# Minibinder substitutions against an AbiEii/AbiGii family nucleotidyl transferase

The target is a nucleotidyl transferase AbiEii/AbiGii toxin family protein from uncultured Roseobacter sp.

Target sequence: MPECTFWEKATAIHAYCLKGTFCGGGRCARHWYDLDCLDCIAIASEAIVDCRLAEDFANHKQHFFRETDQDGNVINCQAAVSGALYLIPSGEALEALTHDYQRMREAGLLQSDVLSFDTPIERTSNPQDRANAAHN

Starting binder sequence: GESVYEIFKRKARELGIPPDYKLEMFIAFMKDYLEDKLYAGELSDKELDKLIEESLKEFKKYLEEQ

Predicted starting complex, target first:
């Protein structure tokens, strides 16, 4: 189900942003690229309005994956799908993701002519804001 | 070869796990997690196969407890 894929990318990105770190060379920048693609084909809009699917997804992921933020607090996947979604990396994480994106592009792993990671990042604020507004 | 998704689907079928939306949700987040480790060099292909099978056994147990 492509709506499940949207919430997977969104909650993975959310966790990376709250951790503030990620494994270098892991192609993690693909998650932002994939989220942008899902939004371009309207999958994000369909996923955002399906509150029951979002809730079920968050419950399953949190049951099987307990991840912690920079302070050691458990990352709340329910908050991510219910108005507190955070998709914009900064600092050291953004620098590492930008490098990963460039390496992926050079390796021919991306189907887009987009030369800069800034573009997927800029576009990511739109589905973030829409998801958070839908769940005031 | 087989993608991580295809390996999950094949092994889930072998374990008798229903091919429904709950399985698709489980595969979605496990696939991304395992691929991140694989691409970072933290996981071999052999270890990947074993972890997929182990994760599906845990998922099956979870379904039986519902």
């Amino acid at each position: 189900m492509p709506e499940c894929t949207f919430w997977e990318k969104a909650t993975a990105i959310h966790a990376y942003c709250l951790k503030g770190t990620f494994c270098g060379g892991g192609r993690c920048a693909r998650h932002w690229y994939d989220l942008d693609c899902l939004d371009c084909i309207a999958i994000a809009s369909e996923a955002i309005v399906d509150c029951r699917l979002a809730e079920d997804f968050a419950n399953h992921k949190q049951h099987f994956f307990r991840e912690t933020d920079q302070d050691g607090n458990v990352i709340n996947c329910q908050a991510a799908v219910s108005g507190a979604l955070y998709l914009i990396p900064s600092g050291e994480a953004l620098e590492a993701l930008t490098h990963d994106y460039q390496r992926m592009r050079e390796a021919g792993l991306l189907q887009s002519d987009v030369l800069s990671f800034d573009t997927p990042i800029e576009r990511t604020s739109n589905p973030q804001d829409r998801a958070n507004a839908a769940h005031n | 070869g087989e993608s991580v998704y295809e390996i999950f689907k094949r092994k889930a079928r072998e374990l008798g796990i229903p091919p429904d939306y709950k399985l698709e949700m489980f595969i979605a987040f496990m696939k991304d997690y395992l691929e991140d480790k694989l691409y970072a060099g933290e996981l071999s292909d052999k270890e990947l196969d074993k972890l997929i099978e182990e994760s599906l056994k845990e998922f099956k147990k979870y379904l039986e407890e519902q």

All structures and binding effects described here are computed, not measured.

## 1. A40L

With A40L, predicted binding is much weaker than for the starting design. Binder A40, in helix 2, only grazes target C23, G25 and G26. The variant cannot be placed reliably, but leucine may be too large so near the target backbone.

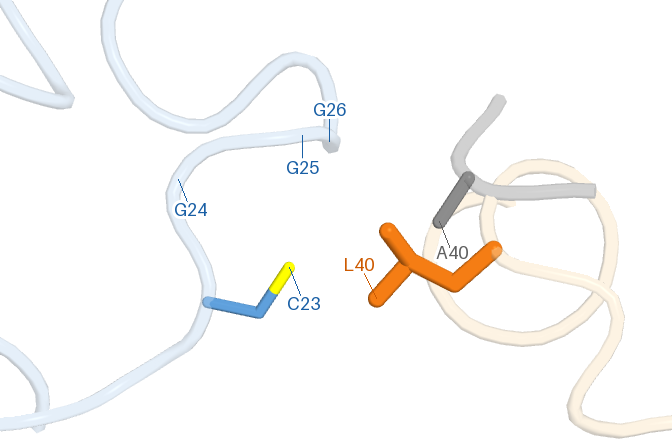
A40L near target C23 to G26, with the old side chain gray, the new one orange and target residues blue. Dashes in these pictures mark polar contacts in a single prediction; the text follows the consensus of the predictions, so the two can differ.

## 2. F26H/M30R

Computed binding goes down with F26H/M30R. The original helix 2 residues, F26 and M30, rest against target F64 and F65, respectively. Making both more polar may weaken this hydrophobic contact, although the model is too uncertain to implicate either.

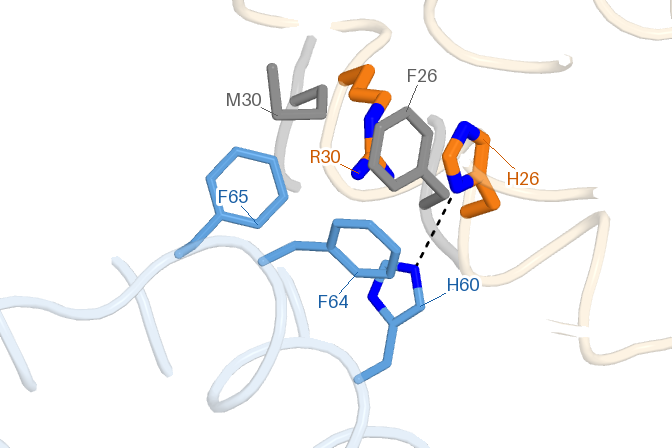
F26H/M30R with target H60, F64 and F65.

## 3. M25A/Y62R

M25A/Y62R has far lower predicted affinity. Binder M25 spans target C4, D56, F57 and H60, while Y62 in helix 3 covers target H60, H63 and F64. No dependable complex emerges, plausibly because two broad packing surfaces are lost together.

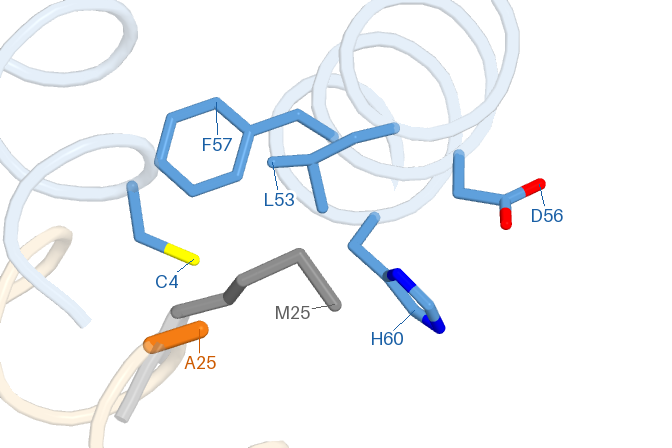
M25A with target C4, L53, D56, F57 and H60.

## 4. Y39N/A40Y

For Y39N/A40Y, computed binding goes down sharply. Binder Y39 lies against target G26, R27 and R30. The pair removes that ring and adds one where only alanine sat. Either change could disrupt the fit, and the new arrangement is unresolved.

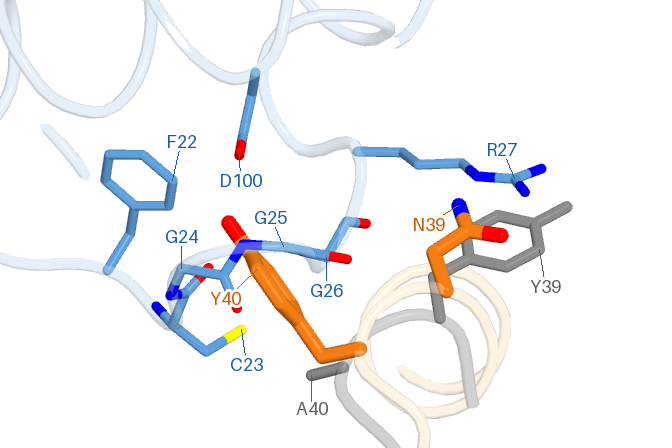
Y39N/A40Y laid onto the earlier pose, near target F22 to R27.

## 5. A28G/D36H

Predicted binding is much weaker with A28G/D36H. Binder A28 touches target E8, and binder D36 forms a salt bridge with target R30 and hydrogen bonds to target Y16 and H31. No reliable model results. Histidine removes the negative charge, and glycine may destabilize helix 2.

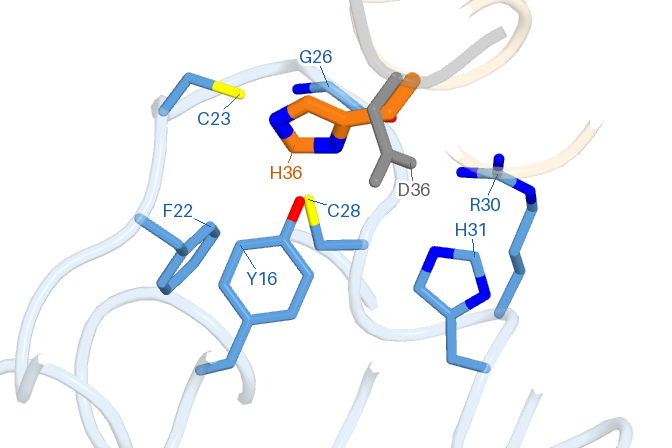
D36H laid onto the earlier pose, near target Y16, R30 and H31.

## 6. E35L/D36Q

E35L/D36Q gives far lower predicted affinity. Both original carboxylates pair with target R30, and neither replacement is charged. The binding mode is uncertain, but this and candidate 5 suggest that the site favors an acidic partner.

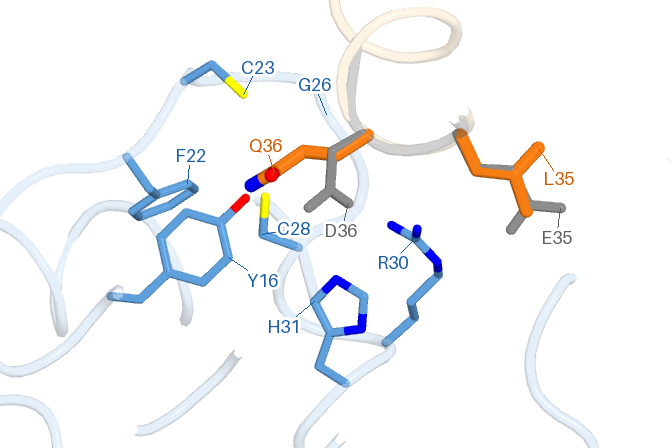
E35L/D36Q laid onto the earlier pose, near target Y16, R30 and H31.

## 7. F26H

With F26H alone, predicted binding is stronger, and this candidate becomes the best design so far. Histidine keeps the ring contact with target F64 and adds a hydrogen bond to target H60, which phenylalanine cannot make. Binder Y21 also gains contact with target M1, and binder E58 with target F64. The decline in candidate 2 therefore probably involves M30R.

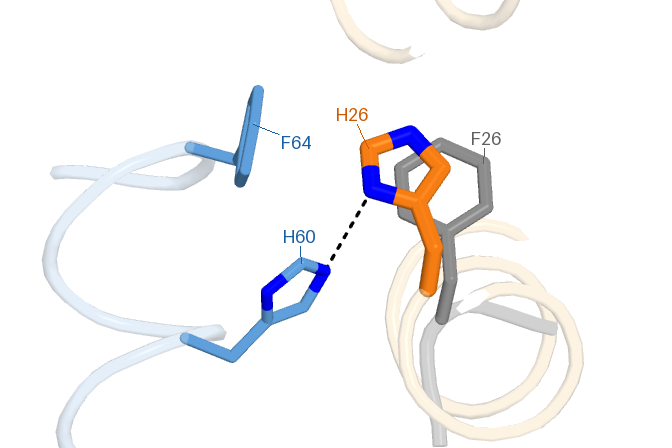
F26H with target H60 and F64.

## 8. A28I

Adding A28I to the F26H design makes computed binding go down sharply. Binder A28 sits against target E8. A branched side chain may crowd this spot, but no trustworthy complex is available to show it.

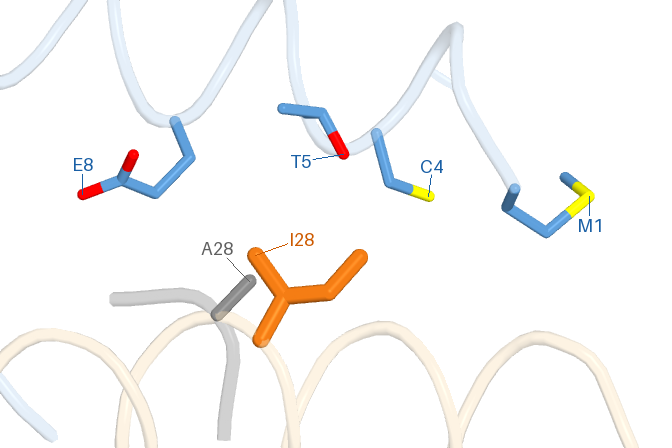
A28I with target M1, C4, T5 and E8.

## 9. A40S

Predicted affinity is much lower for A40S. Binder A40 makes only glancing contact with target G25 and G26, and the variant has no well-defined placement. Serine is small, so bulk cannot account for every loss here, and the contacts do not explain this one.

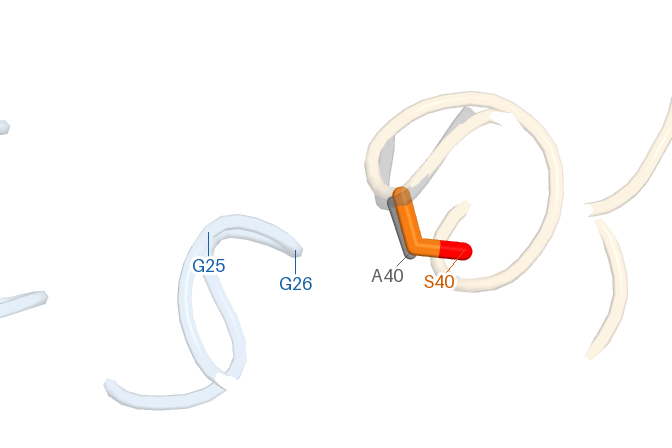
A40S laid onto the earlier pose, near target G25 and G26.

## 10. A28I/F29I

Computed binding goes up with A28I/F29I, which replaces F26H alone as the best design so far while retaining that substitution. Binder I28 reaches target C4 as well as E8. Binder I29 keeps target F57, H60, K61 and F65 but gives up E8 and F64. Elsewhere, the binder loses its E35 salt bridge to target R30, its D36 hydrogen bond to target Y16 and its D32 packing against target E8.

Because A28I alone is unfavorable, the gain depends on F29I. The smaller residue may make room for its neighbor, although it is not tested alone.

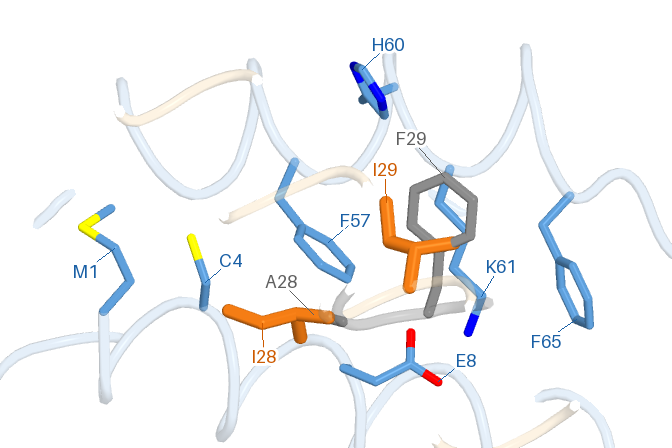
A28I/F29I with target C4, E8, F57, H60, K61 and F65.

## 11. M25F/I29Y

M25F/I29Y leaves predicted binding much weaker. Binder M25 and I29 lie one helical turn apart and share target F57 and H60. Two rigid rings may overfill this space, though the complex is not modelled with confidence.

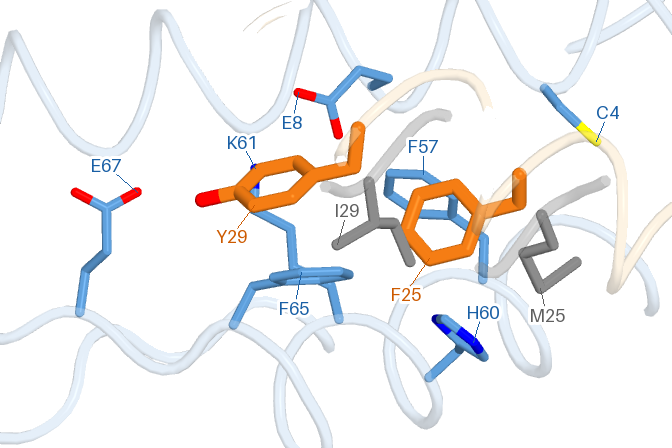
M25F/I29Y with target C4, F57, H60, K61 and F65.

## 12. M30R

With M30R, predicted affinity is lower. Arginine trades methionine's contact with target F65 for a hydrogen bond to the backbone of target F64. As in candidate 2, a nonpolar side chain appears better suited to these aromatic residues.

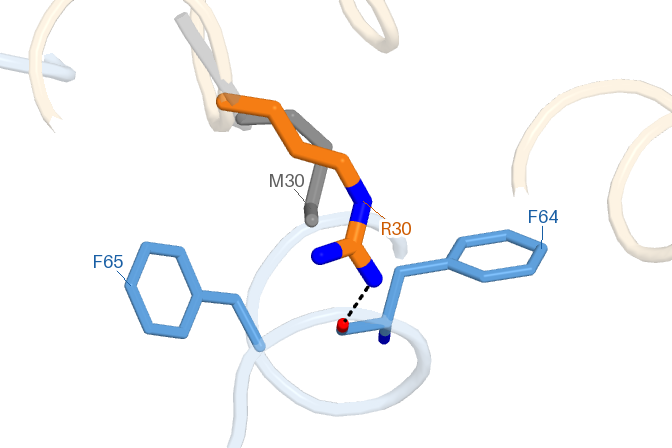
M30R with target F64 and F65.

## 13. M25L/I29Q

Computed binding goes down for M25L/I29Q. The shorter leucine keeps target F57 and H60 but loses C4 and D56. Glutamine hydrogen bonds to the backbone of target F57 and K61 but leaves F65. The lost packing seems to outweigh these bonds and the restored polar contacts of binder E35 and D36.

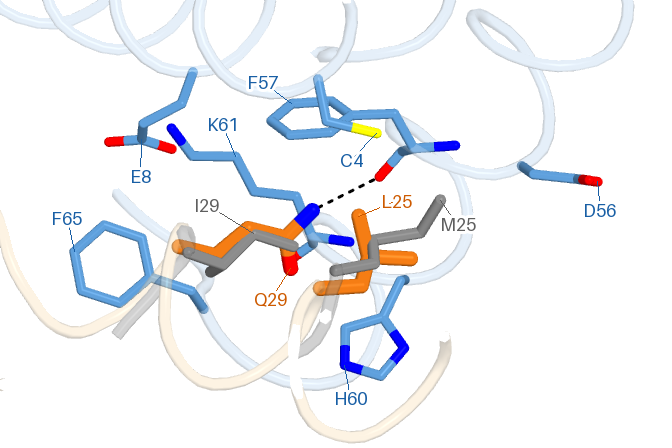
M25L/I29Q with target C4, D56, F57, H60, K61 and F65.

## 14. Y62Q

Y62Q leaves predicted affinity about the same and is not carried forward. Glutamine retains target F64 but loses H63, while other contacts appear, including binder E35 with target R30. The tyrosine ring seems dispensable in this design.

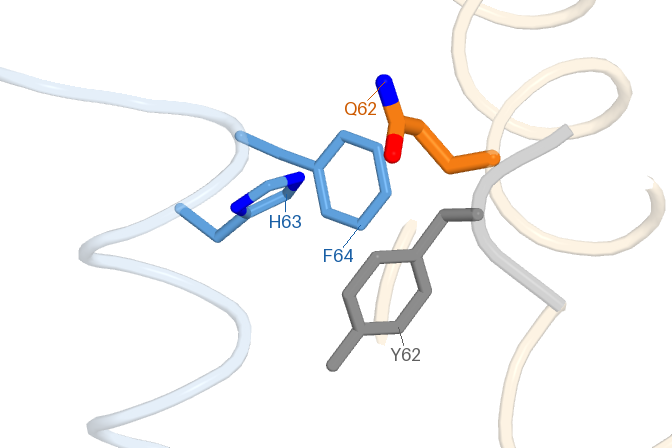
Y62Q with target H63 and F64.

## 15. I28N/Y39L

Predicted binding is weaker with I28N/Y39L. Asparagine keeps target E8 but loses C4, and leucine touches target R27 as tyrosine does. Binder D32, E35 and D36 regain contacts. Reduced nonpolar surface could matter, but the contacts do not single out either substitution.

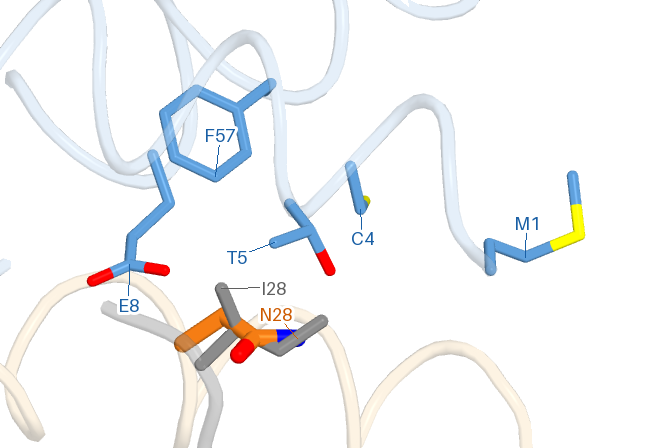
I28N with target M1, C4, T5, E8 and F57.

## 16. H26E/I29E

For H26E/I29E, predicted affinity is far lower. Binder H26 hydrogen bonds to target H60 and touches F64, while binder I29 contacts target F57, H60, K61 and F65. The variant's position is undetermined, but burying two carboxylates against this aromatic patch is probably costly.

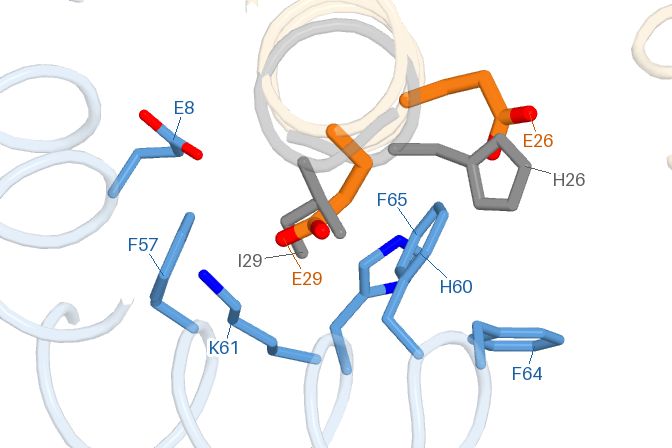
H26E/I29E with target F57, H60, K61, F64 and F65.

## 17. I29M/Y62N

I29M/Y62N makes computed binding go down. Methionine exchanges target F57 for F64, and asparagine hydrogen bonds to target H63 while still touching F64. Since position 62 tolerates glutamine, the lost F57 contact is a plausible but unproven cause.

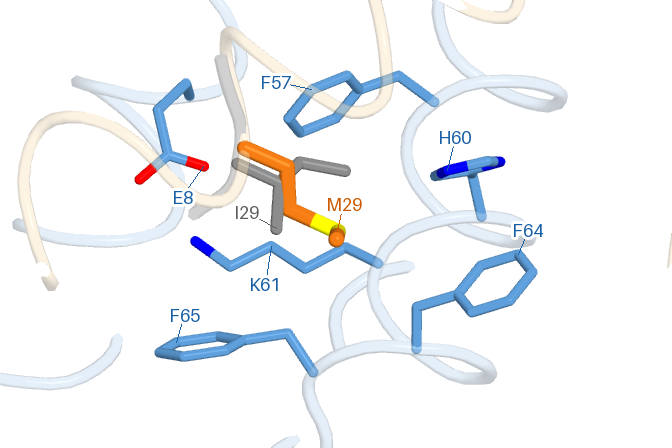
I29M with target F57, H60, K61, F64 and F65.

## 18. D32S

Predicted binding is essentially unchanged by D32S, so aspartate is retained. Binder D32 forms salt bridges with target K9 and R30 but lies near the like-charged target E8. Serine gives up the bridges and hydrogen bonds to E8 instead, and these effects may cancel.

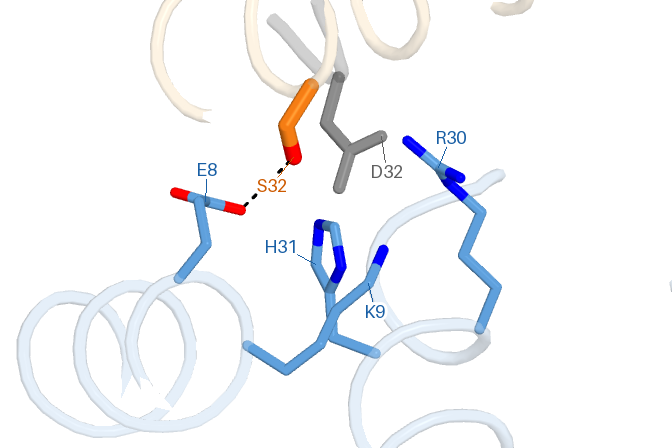
D32S with target E8, K9, R30 and H31.

## 19. F8I/I28N

With F8I/I28N, predicted affinity is higher, and both substitutions are kept. Binder N28 loses target C4, keeps E8 and hydrogen bonds to T5, a bond not seen in candidate 15. Binder position 8, in helix 1, has no lasting target contact with either side chain, so any effect is probably indirect. Binder H26 gains target F65 while binder Y33 loses it, and binder I29 exchanges target H60 for E8. Neither substitution can be credited separately.

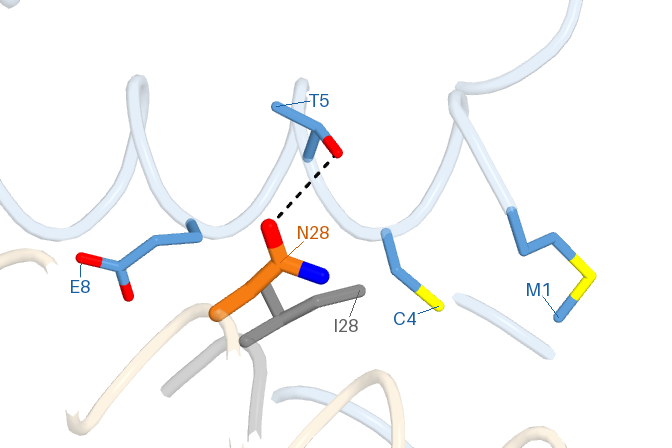
I28N with target M1, C4, T5 and E8.

## Final design and target preferences

Candidate 19 is the best overall, carrying F8I/F26H/A28N/F29I. Its predicted binding is much stronger than that of the starting design, and its interface is modelled with confidence.

Final binder sequence: GESVYEIIKRKARELGIPPDYKLEMHINIMKDYLEDKLYAGELSDKELDKLIEESLKEFKKYLEEQ

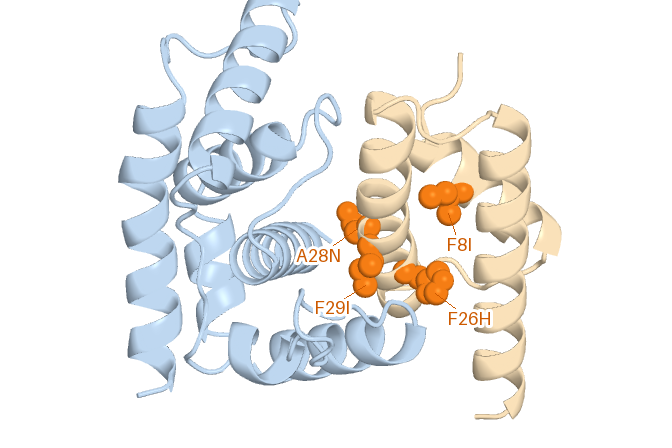
The final complex, with the target pale blue, the binder pale orange and side chains that differ from the start as orange spheres.

The predictions favor a binder whose helix 2 covers target F57, H60, F64 and F65 with well-fitted, mostly nonpolar side chains. Methionine suits binder positions 25 and 30, and isoleucine suits 29. Histidine at 26 combines ring packing with a hydrogen bond to target H60. Arginine at 30 is disfavored, as are paired aromatics at 25 and 29 and paired glutamates at 26 and 29.

Toward the end of that helix, the predictions favor acidic residues at 35 and 36 facing target R30, with D36 also reaching target Y16 and H31. They also favor keeping binder Y39 against target G26, R27 and R30, although these three positions are changed only in paired substitutions. Alanine is preferred at 40, where even serine is poorly tolerated.

Binder position 28 depends on context: isoleucine is favorable alongside F29I, and asparagine, bonded to target T5, alongside F8I. Positions 32 and 62 are more permissive, accepting serine and glutamine, respectively, with little predicted change. Extra hydrogen bonds that come at the expense of packing against the target's aromatic patch are generally not favored.